The target's only phenylalanine lay on a helix at the binding site, amid small nonpolar side chains and several acidic ones. The target was a carrier domain-containing protein from Streptomycetaceae, possibly a single domain of it, and the binder was a nanobody. Nothing was measured: all structures and outcomes here were computed predictions.

Target sequence: MPVTAYPGLVAFIADKAEIPIEEVDPERTLEDLSLDSLTLIEIALYIQRAYGIEVPEGDLVLGQKLSEWAAYLDERSGR

Starting nanobody: DVQLVESGGGLVQPGGSLRLSCAASESIFSGRQMAWYRQGPGEQRELVAVISNKGSALYADSVKGRFTISRDNAKNMVYLLMSNLRPEDTAVYYCNRVDSEPWGQGTQVTVSS

This is the structural model for those sequences.
Amino acid sequence: MPVTAYPGLVAFIADKAEIPIEEVDPERTLEDLSLDSLTLIEIALYIQRAYGIEVPEGDLVLGQKLSEWAAYLDERSGR
Amino acid sequence: DVQLVESGGGLVQPGGSLRLSCAASESIFSGRQMAWYRQGPGEQRELVAVISNKGSALYADSVKGRFTISRDNAKNMVYLLMSNLRPEDTAVYYCNRVDSEPWGQGTQVTVSS
């Protein structure tokens, strides 16, 4: 549930959005942060590198809240 | 060219404390969030803590409440204060920007009775 369980993901998103980590609010979306589908691909690749979790095309989209991204990872990590 | 130098590691007993330091070149450090990672034997390098250029920090759950990341922007330094150390904290510790290369040599922390 909490996005802060994935500090690497939060930091990566903050870097791409050019905002401080404290502004990466779980209720916001990538779209709210003005990130685009190229960045979505970069985040999916980051997730594979950092957590070993494959993110098939279409499983995560720009309009989902960051808390939903965290929930996705929780389900795929066997939690 | 050496751009990241970690130091302060050593052998410590369980429950002990250590303070790690990272000297970074201005080109790596200035205006950027900085992080500590660690890599245990046979394991992948994992993020331990990250700090924004303004000082806000996030921590991996395994170290939350025990470790404190800080930075000195005037000196291009990042620190990791480790308290209440456990054997599972044994690793080589690295500092860097998030998900970036190259890496420094790291500093070994060994927690053993």

Numbering ran sequentially along each chain, without an antibody scheme. Every mutation was in the binder, and each mutant was made from and compared with the best design so far, called the template.

## Mutant 1: Gln33Phe and Leu58Ile

Gln33Phe with Leu58Ile, compared with the template, was predicted to reduce affinity. Gln33 in CDR1 had hydrogen-bonded to the backbone of target Ala11, and Leu58 in CDR2 had rested on target Pro7, Val10 and Ile21. Phenylalanine cannot make that bond, but the mutant could not be placed reliably, and neither mutation could be singled out.

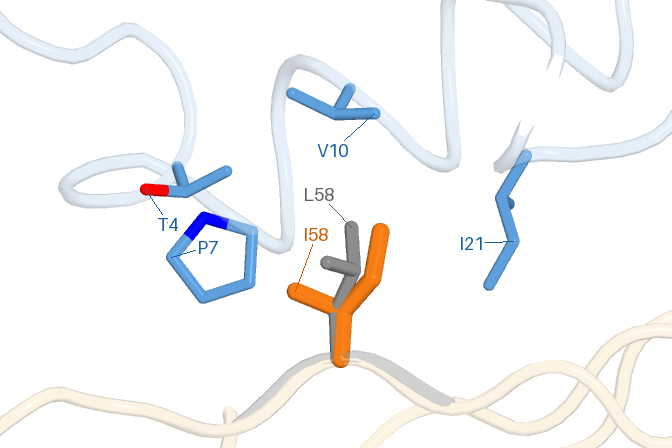
Leu58Ile overlaid on the template's pose, with the old side chain gray, the new one orange, and target Thr4, Pro7, Val10 and Ile21 blue. These views use one predicted model apiece and draw its polar contacts as dashes; some don't hold up in repeat predictions, and the text doesn't count them.

## Mutant 2: Leu58Ile and Tyr59Ser

With Leu58Ile and Tyr59Ser, predicted binding weakened, and the pose was uncertain. Tyr59 in CDR2 had only grazed target Thr4 and Pro7, so the better-packed Leu58 was the likelier, though unproven, source of the loss.

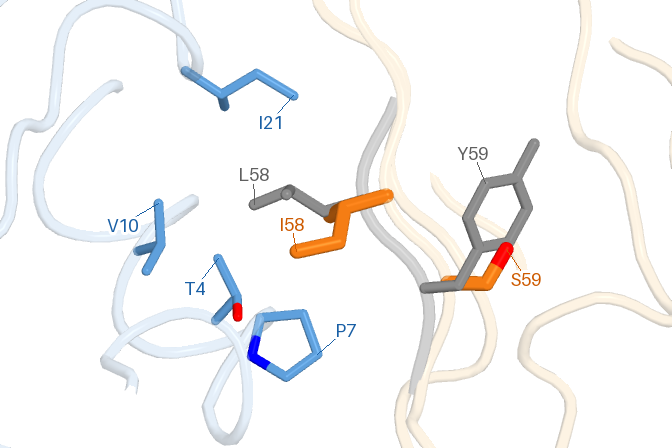
Leu58Ile and Tyr59Ser overlaid on the template's pose, near target Thr4, Pro7, Val10 and Ile21.

## Mutant 3: Asp99Pro

The binder was changed by Asp99Pro, and predicted binding was enhanced. Asp99 in CDR3 had touched target Tyr46 and formed a salt bridge with target Arg49. Proline gave up the bridge but lay against both Phe12 and Tyr46, whose aromatic rings probably suited its nonpolar ring.

Elsewhere, binder Arg97 gained a salt bridge to target Asp15, while binder Ser52 traded target Ile21 for Pro20 and a hydrogen bond to Glu22. Binder Val98 lost contact with target Ala11. This mutant became the template.

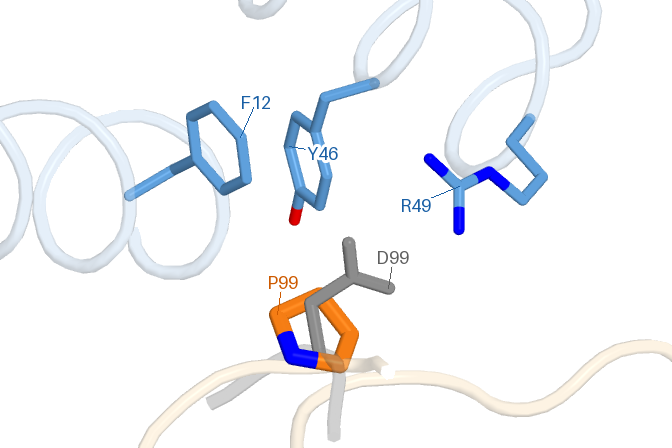
Asp99Pro with target Phe12, Tyr46 and Arg49.

## Mutant 4: Leu58Arg

Leu58Arg greatly weakened predicted affinity and left no dependable pose. In this template, Leu58 covered target Thr4, Pro7, Val10 and Ile21, a mostly nonpolar patch that presumably accommodated a long, charged side chain poorly.

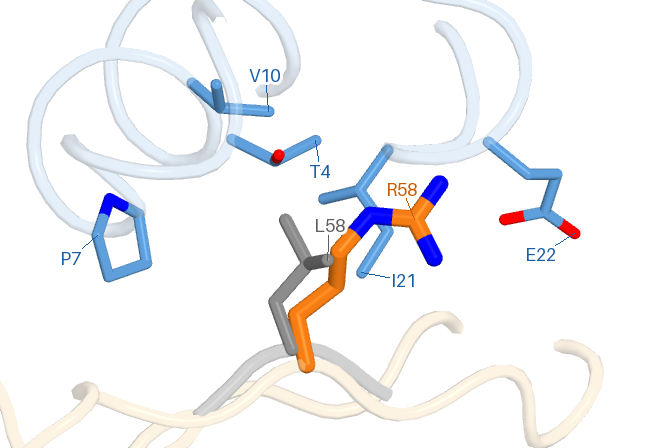
Leu58Arg overlaid on the template's pose, near target Thr4, Pro7, Val10, Ile21 and Glu22.

## Mutant 5: Arg97His

Arg97His, relative to the template, was predicted to reduce affinity sharply. Arg97 in CDR3 had packed against target Asp15 and paired with its charge. Histidine, shorter and mostly neutral, probably could not sustain that salt bridge, and no reliable complex emerged.

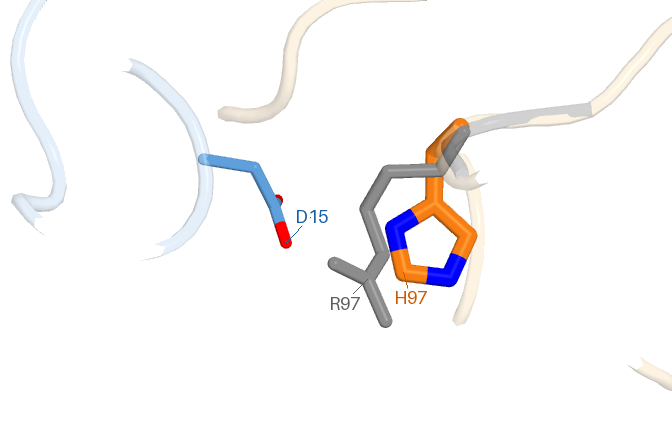
Arg97His overlaid on the template's pose, near target Asp15.

## Mutant 6: Leu58Phe and Val98Arg

With Leu58Phe and Val98Arg, modelled binding fell steeply, and the placement was unclear. Leu58 had occupied the target's nonpolar patch, and Val98 in CDR3 had leaned on target Asp15. Both replacements were bulkier, so either could have crowded the interface.

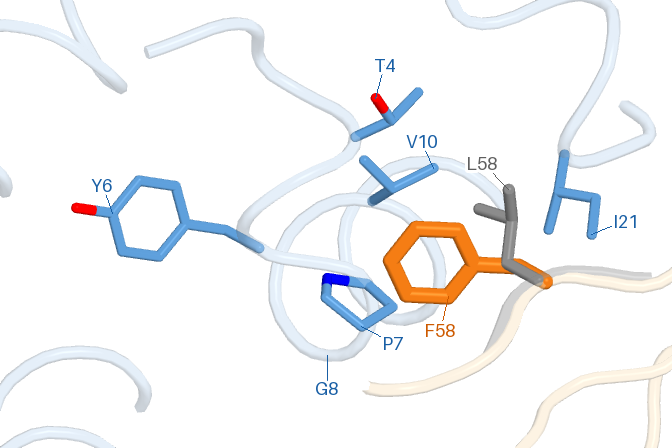
Leu58Phe overlaid on the template's pose, near target Thr4, Tyr6, Pro7, Gly8, Val10 and Ile21.

## Mutant 7: Asn53Phe and Ala57Val

The binder received Asn53Phe and Ala57Val, and predicted binding was impaired. In CDR2, Asn53 had brushed target Pro20, whereas phenylalanine found no consistent partner. Position 57 only skimmed target Ile21 before and after. These marginal contacts did not explain the decline.

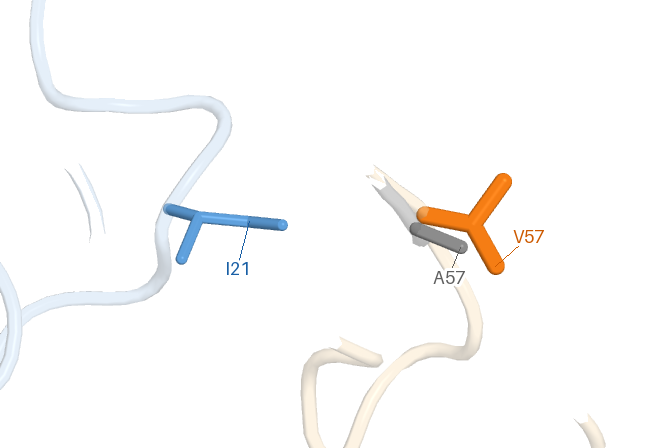
Ala57Val with target Ile21.

## Mutant 8: Tyr59Trp

Tyr59Trp left predicted affinity about as it was. Both rings made only glancing contact with target Pro7, so the larger one apparently had nothing more to cover. The template kept tyrosine.

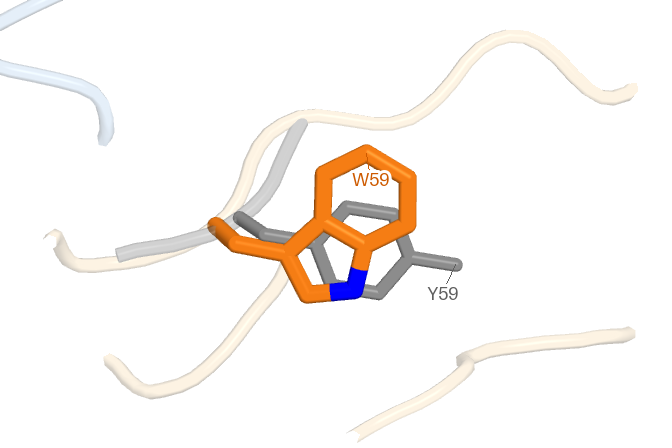
Tyr59Trp, with no target residue close enough to be drawn.

## Mutant 9: Ser52Ala and Pro99Val

Ser52Ala with Pro99Val was predicted to lower affinity far below the template's. Ser52 in CDR2 had touched target Pro20 and hydrogen-bonded to Glu22, while Pro99 had lain against target Phe12 and Tyr46. Losing either the hydroxyl or the rigid ring might have mattered, but the pose was too uncertain to tell.

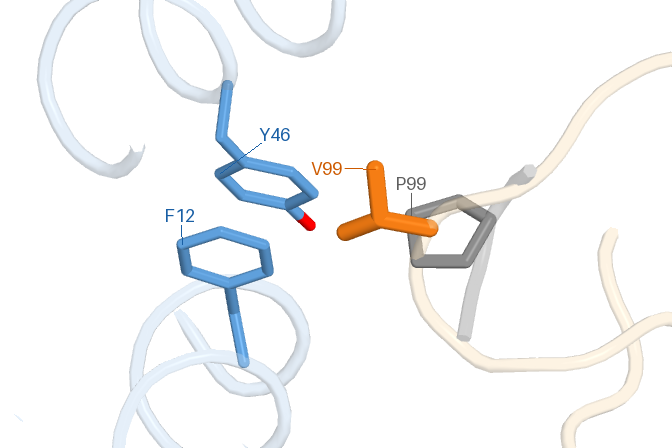
Pro99Val with target Phe12 and Tyr46.

## Mutant 10: Asn53Val and Leu58Ser

With Asn53Val and Leu58Ser, computed binding weakened severely, without a trustworthy pose. Asn53 had hardly reached target Pro20, so suspicion fell on the small, polar serine, which could not cover the patch as Leu58 had. The two effects were not separated.

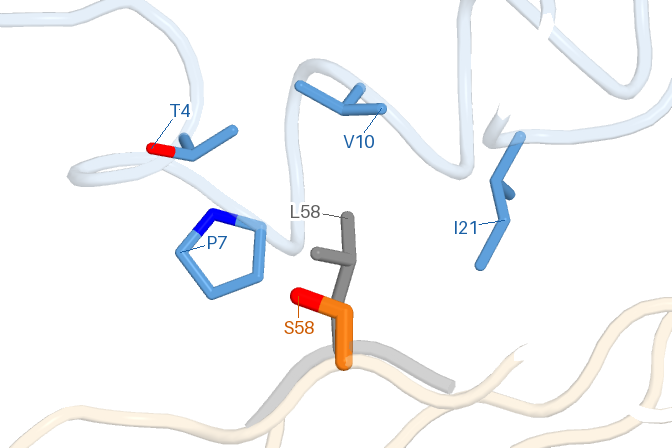
Leu58Ser overlaid on the template's pose, near target Thr4, Pro7, Val10 and Ile21.

## Mutant 11: Leu58Ile

The binder was changed by Leu58Ile alone, and predicted binding suffered. The contacts of Leu58 with target Thr4, Pro7, Val10 and Ile21 gave way to an uncertain pose. Isoleucine matches leucine in size but branches nearer the backbone, suggesting that shape mattered as well as hydrophobicity.

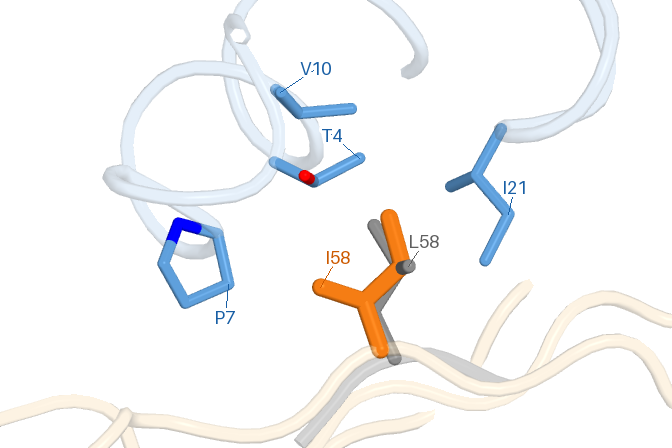
Leu58Ile with target Thr4, Pro7, Val10 and Ile21.

## Mutant 12: Ser56Ala and Val98Thr

Ser56Ala with Val98Thr improved predicted affinity. In CDR2, Ala56 lost the serine's hydrogen bond to target Glu22 but still packed against it. Thr98 leaned on target Asp15 as valine had, and its hydroxyl may have suited that acidic neighbor better. The contacts did not clearly explain the gain, and neither mutation was tested alone. Both entered the template.

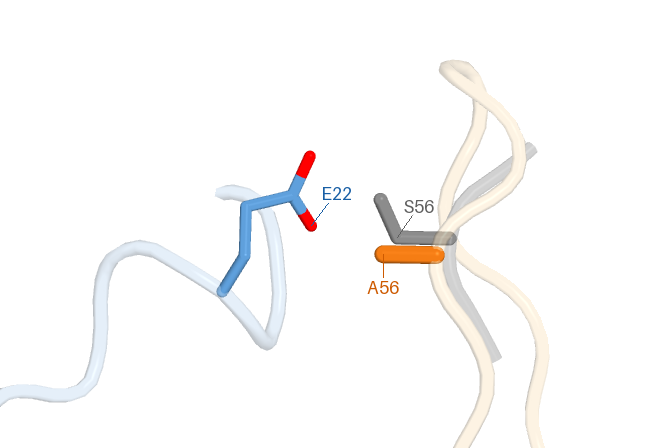
Ser56Ala with target Glu22.

## Mutant 13: Leu58Ile

Leu58Ile, compared with the new template, was predicted to reduce affinity. Isoleucine kept target Pro7 and Ile21 but lost Thr4 and Val10, and binder Gln33 no longer packed against target Ala11. The isomer apparently covered less of the patch than leucine.

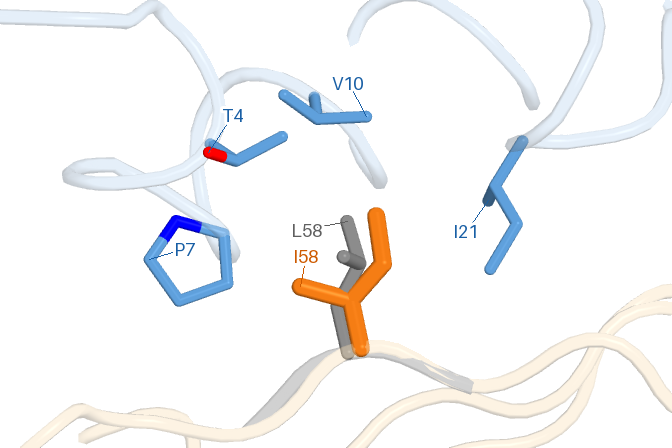
Leu58Ile with target Thr4, Pro7, Val10 and Ile21.

## Mutant 14: Val50Asp and Asn53Gly

With Val50Asp and Asn53Gly, predicted binding dropped sharply, and no convincing pose remained. Val50 in CDR2 had sat against target Ala11 and Ile21, where burying a charge would probably be costly. Asn53 had only grazed target Pro20, although glycine could also have loosened the loop.

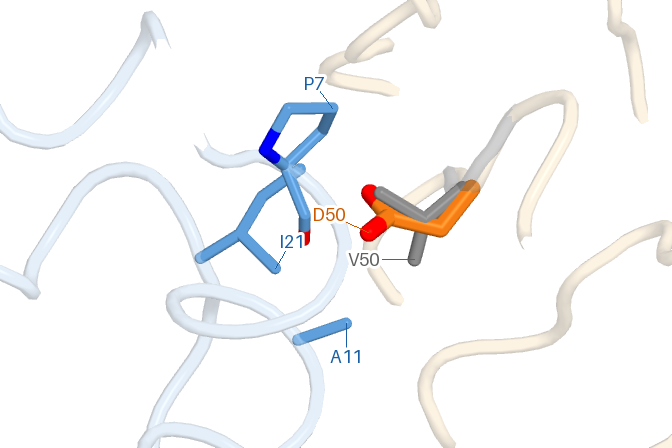
Val50Asp overlaid on the template's pose, near target Pro7, Ala11 and Ile21.

## Mutant 15: Gln33Asn

The binder was changed by Gln33Asn, and predicted binding strengthened. Gln33 had hydrogen-bonded to the backbone of target Ala11 and touched Ala11 and Asp15. Asparagine instead bonded to the backbone of target Ile19 and Ile21 and packed against Pro20 and Ile21.

The shorter amide seemed well matched to this stretch, since loops often leave backbone groups free that a helix would pair internally. Although binder Thr98 lost its packing against target Asp15, the mutant became the template.

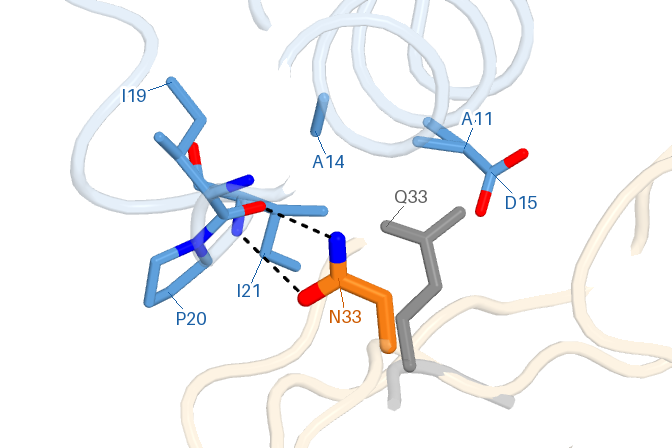
Gln33Asn with target Ala11, Ala14, Asp15, Ile19, Pro20 and Ile21.

## Mutant 16: Ser52Val and Leu58Ala

Ser52Val with Leu58Ala weakened predicted affinity greatly, leaving the pose unresolved. Valine lacked the hydroxyl that Ser52 had offered target Glu22, and alanine lacked the reach of Leu58 across the nonpolar patch. Either loss could have contributed.

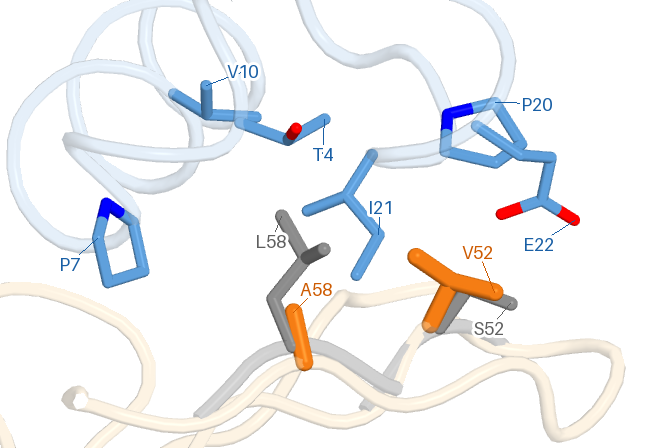
Leu58Ala and Ser52Val overlaid on the template's pose, near target Thr4, Pro7, Val10, Pro20, Ile21 and Glu22.

## Mutant 17: Arg32Tyr

Arg32Tyr, against the template, was predicted to reduce affinity heavily. Arg32 in CDR1 had held target Asp15 through both a salt bridge and a hydrogen bond to its backbone, whereas tyrosine scarcely reached it. Binder Arg97 also lost its packing against Asp15, while binder Thr98 regained it. This acidic spot seemed to need the positive charge.

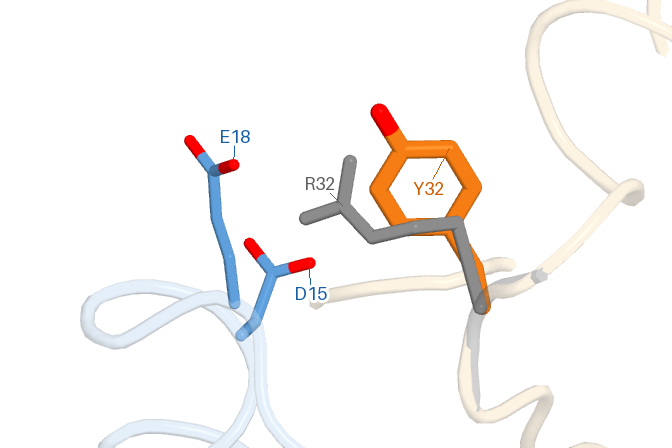
Arg32Tyr with target Asp15 and Glu18.

## Mutant 18: Leu58Ala

With Leu58Ala alone, modelled binding weakened drastically, and the binder could not be placed with confidence. A methyl group presumably could not span target Thr4, Pro7, Val10 and Ile21 as leucine had.

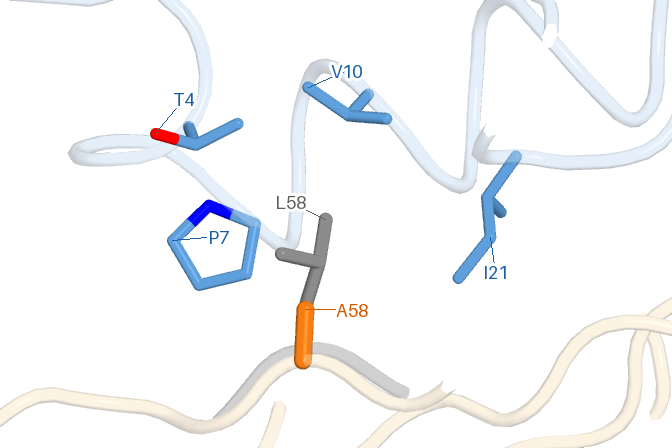
Leu58Ala overlaid on the template's pose, near target Thr4, Pro7, Val10 and Ile21.

## The best design and what the target wanted

Mutant 15 was the best overall, carrying Gln33Asn, Ser56Ala, Val98Thr and Asp99Pro. It was predicted to bind far better than the starting nanobody, with a confidently modelled interface.

Final sequence: DVQLVESGGGLVQPGGSLRLSCAASESIFSGRNMAWYRQGPGEQRELVAVISNKGAALYADSVKGRFTISRDNAKNMVYLLMSNLRPEDTAVYYCNRTPSEPWGQGTQVTVSS

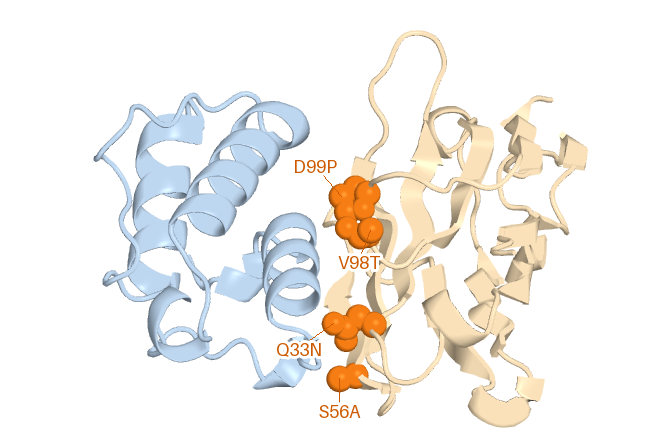
The final complex, with the target pale blue, the binder pale orange and side chains that differed from the start as orange spheres.

The predictions favored nonpolar cover for the target surface around Pro7, Val10, Ala11 and Ile21, supplied by binder Leu58 and Val50, with framework Leu47 against target Pro7 and Gly8. They also favored proline at binder position 99, against target Phe12 and Tyr46, over an aspartate paired with target Arg49.

Among polar contacts, they favored binder Arg32 and Arg97 paired with target Asp15, to which binder Thr98 hydrogen-bonded in the final model. The short amide of binder Asn33 suited the backbone of target Ile19 and Ile21. Binder Ser52 bonded to target Glu22, binder Ala56 packed beside it, and binder Lys54, never varied, paired with target Glu23.

The predictions argued most clearly against replacing Leu58, even with isoleucine, or trading either arginine for a neutral ring. Paired mutations gave weaker grounds to avoid a charge at position 50 or losing the hydroxyl at 52. Extra bulk at peripheral positions 53, 57 and 59 brought no predicted benefit.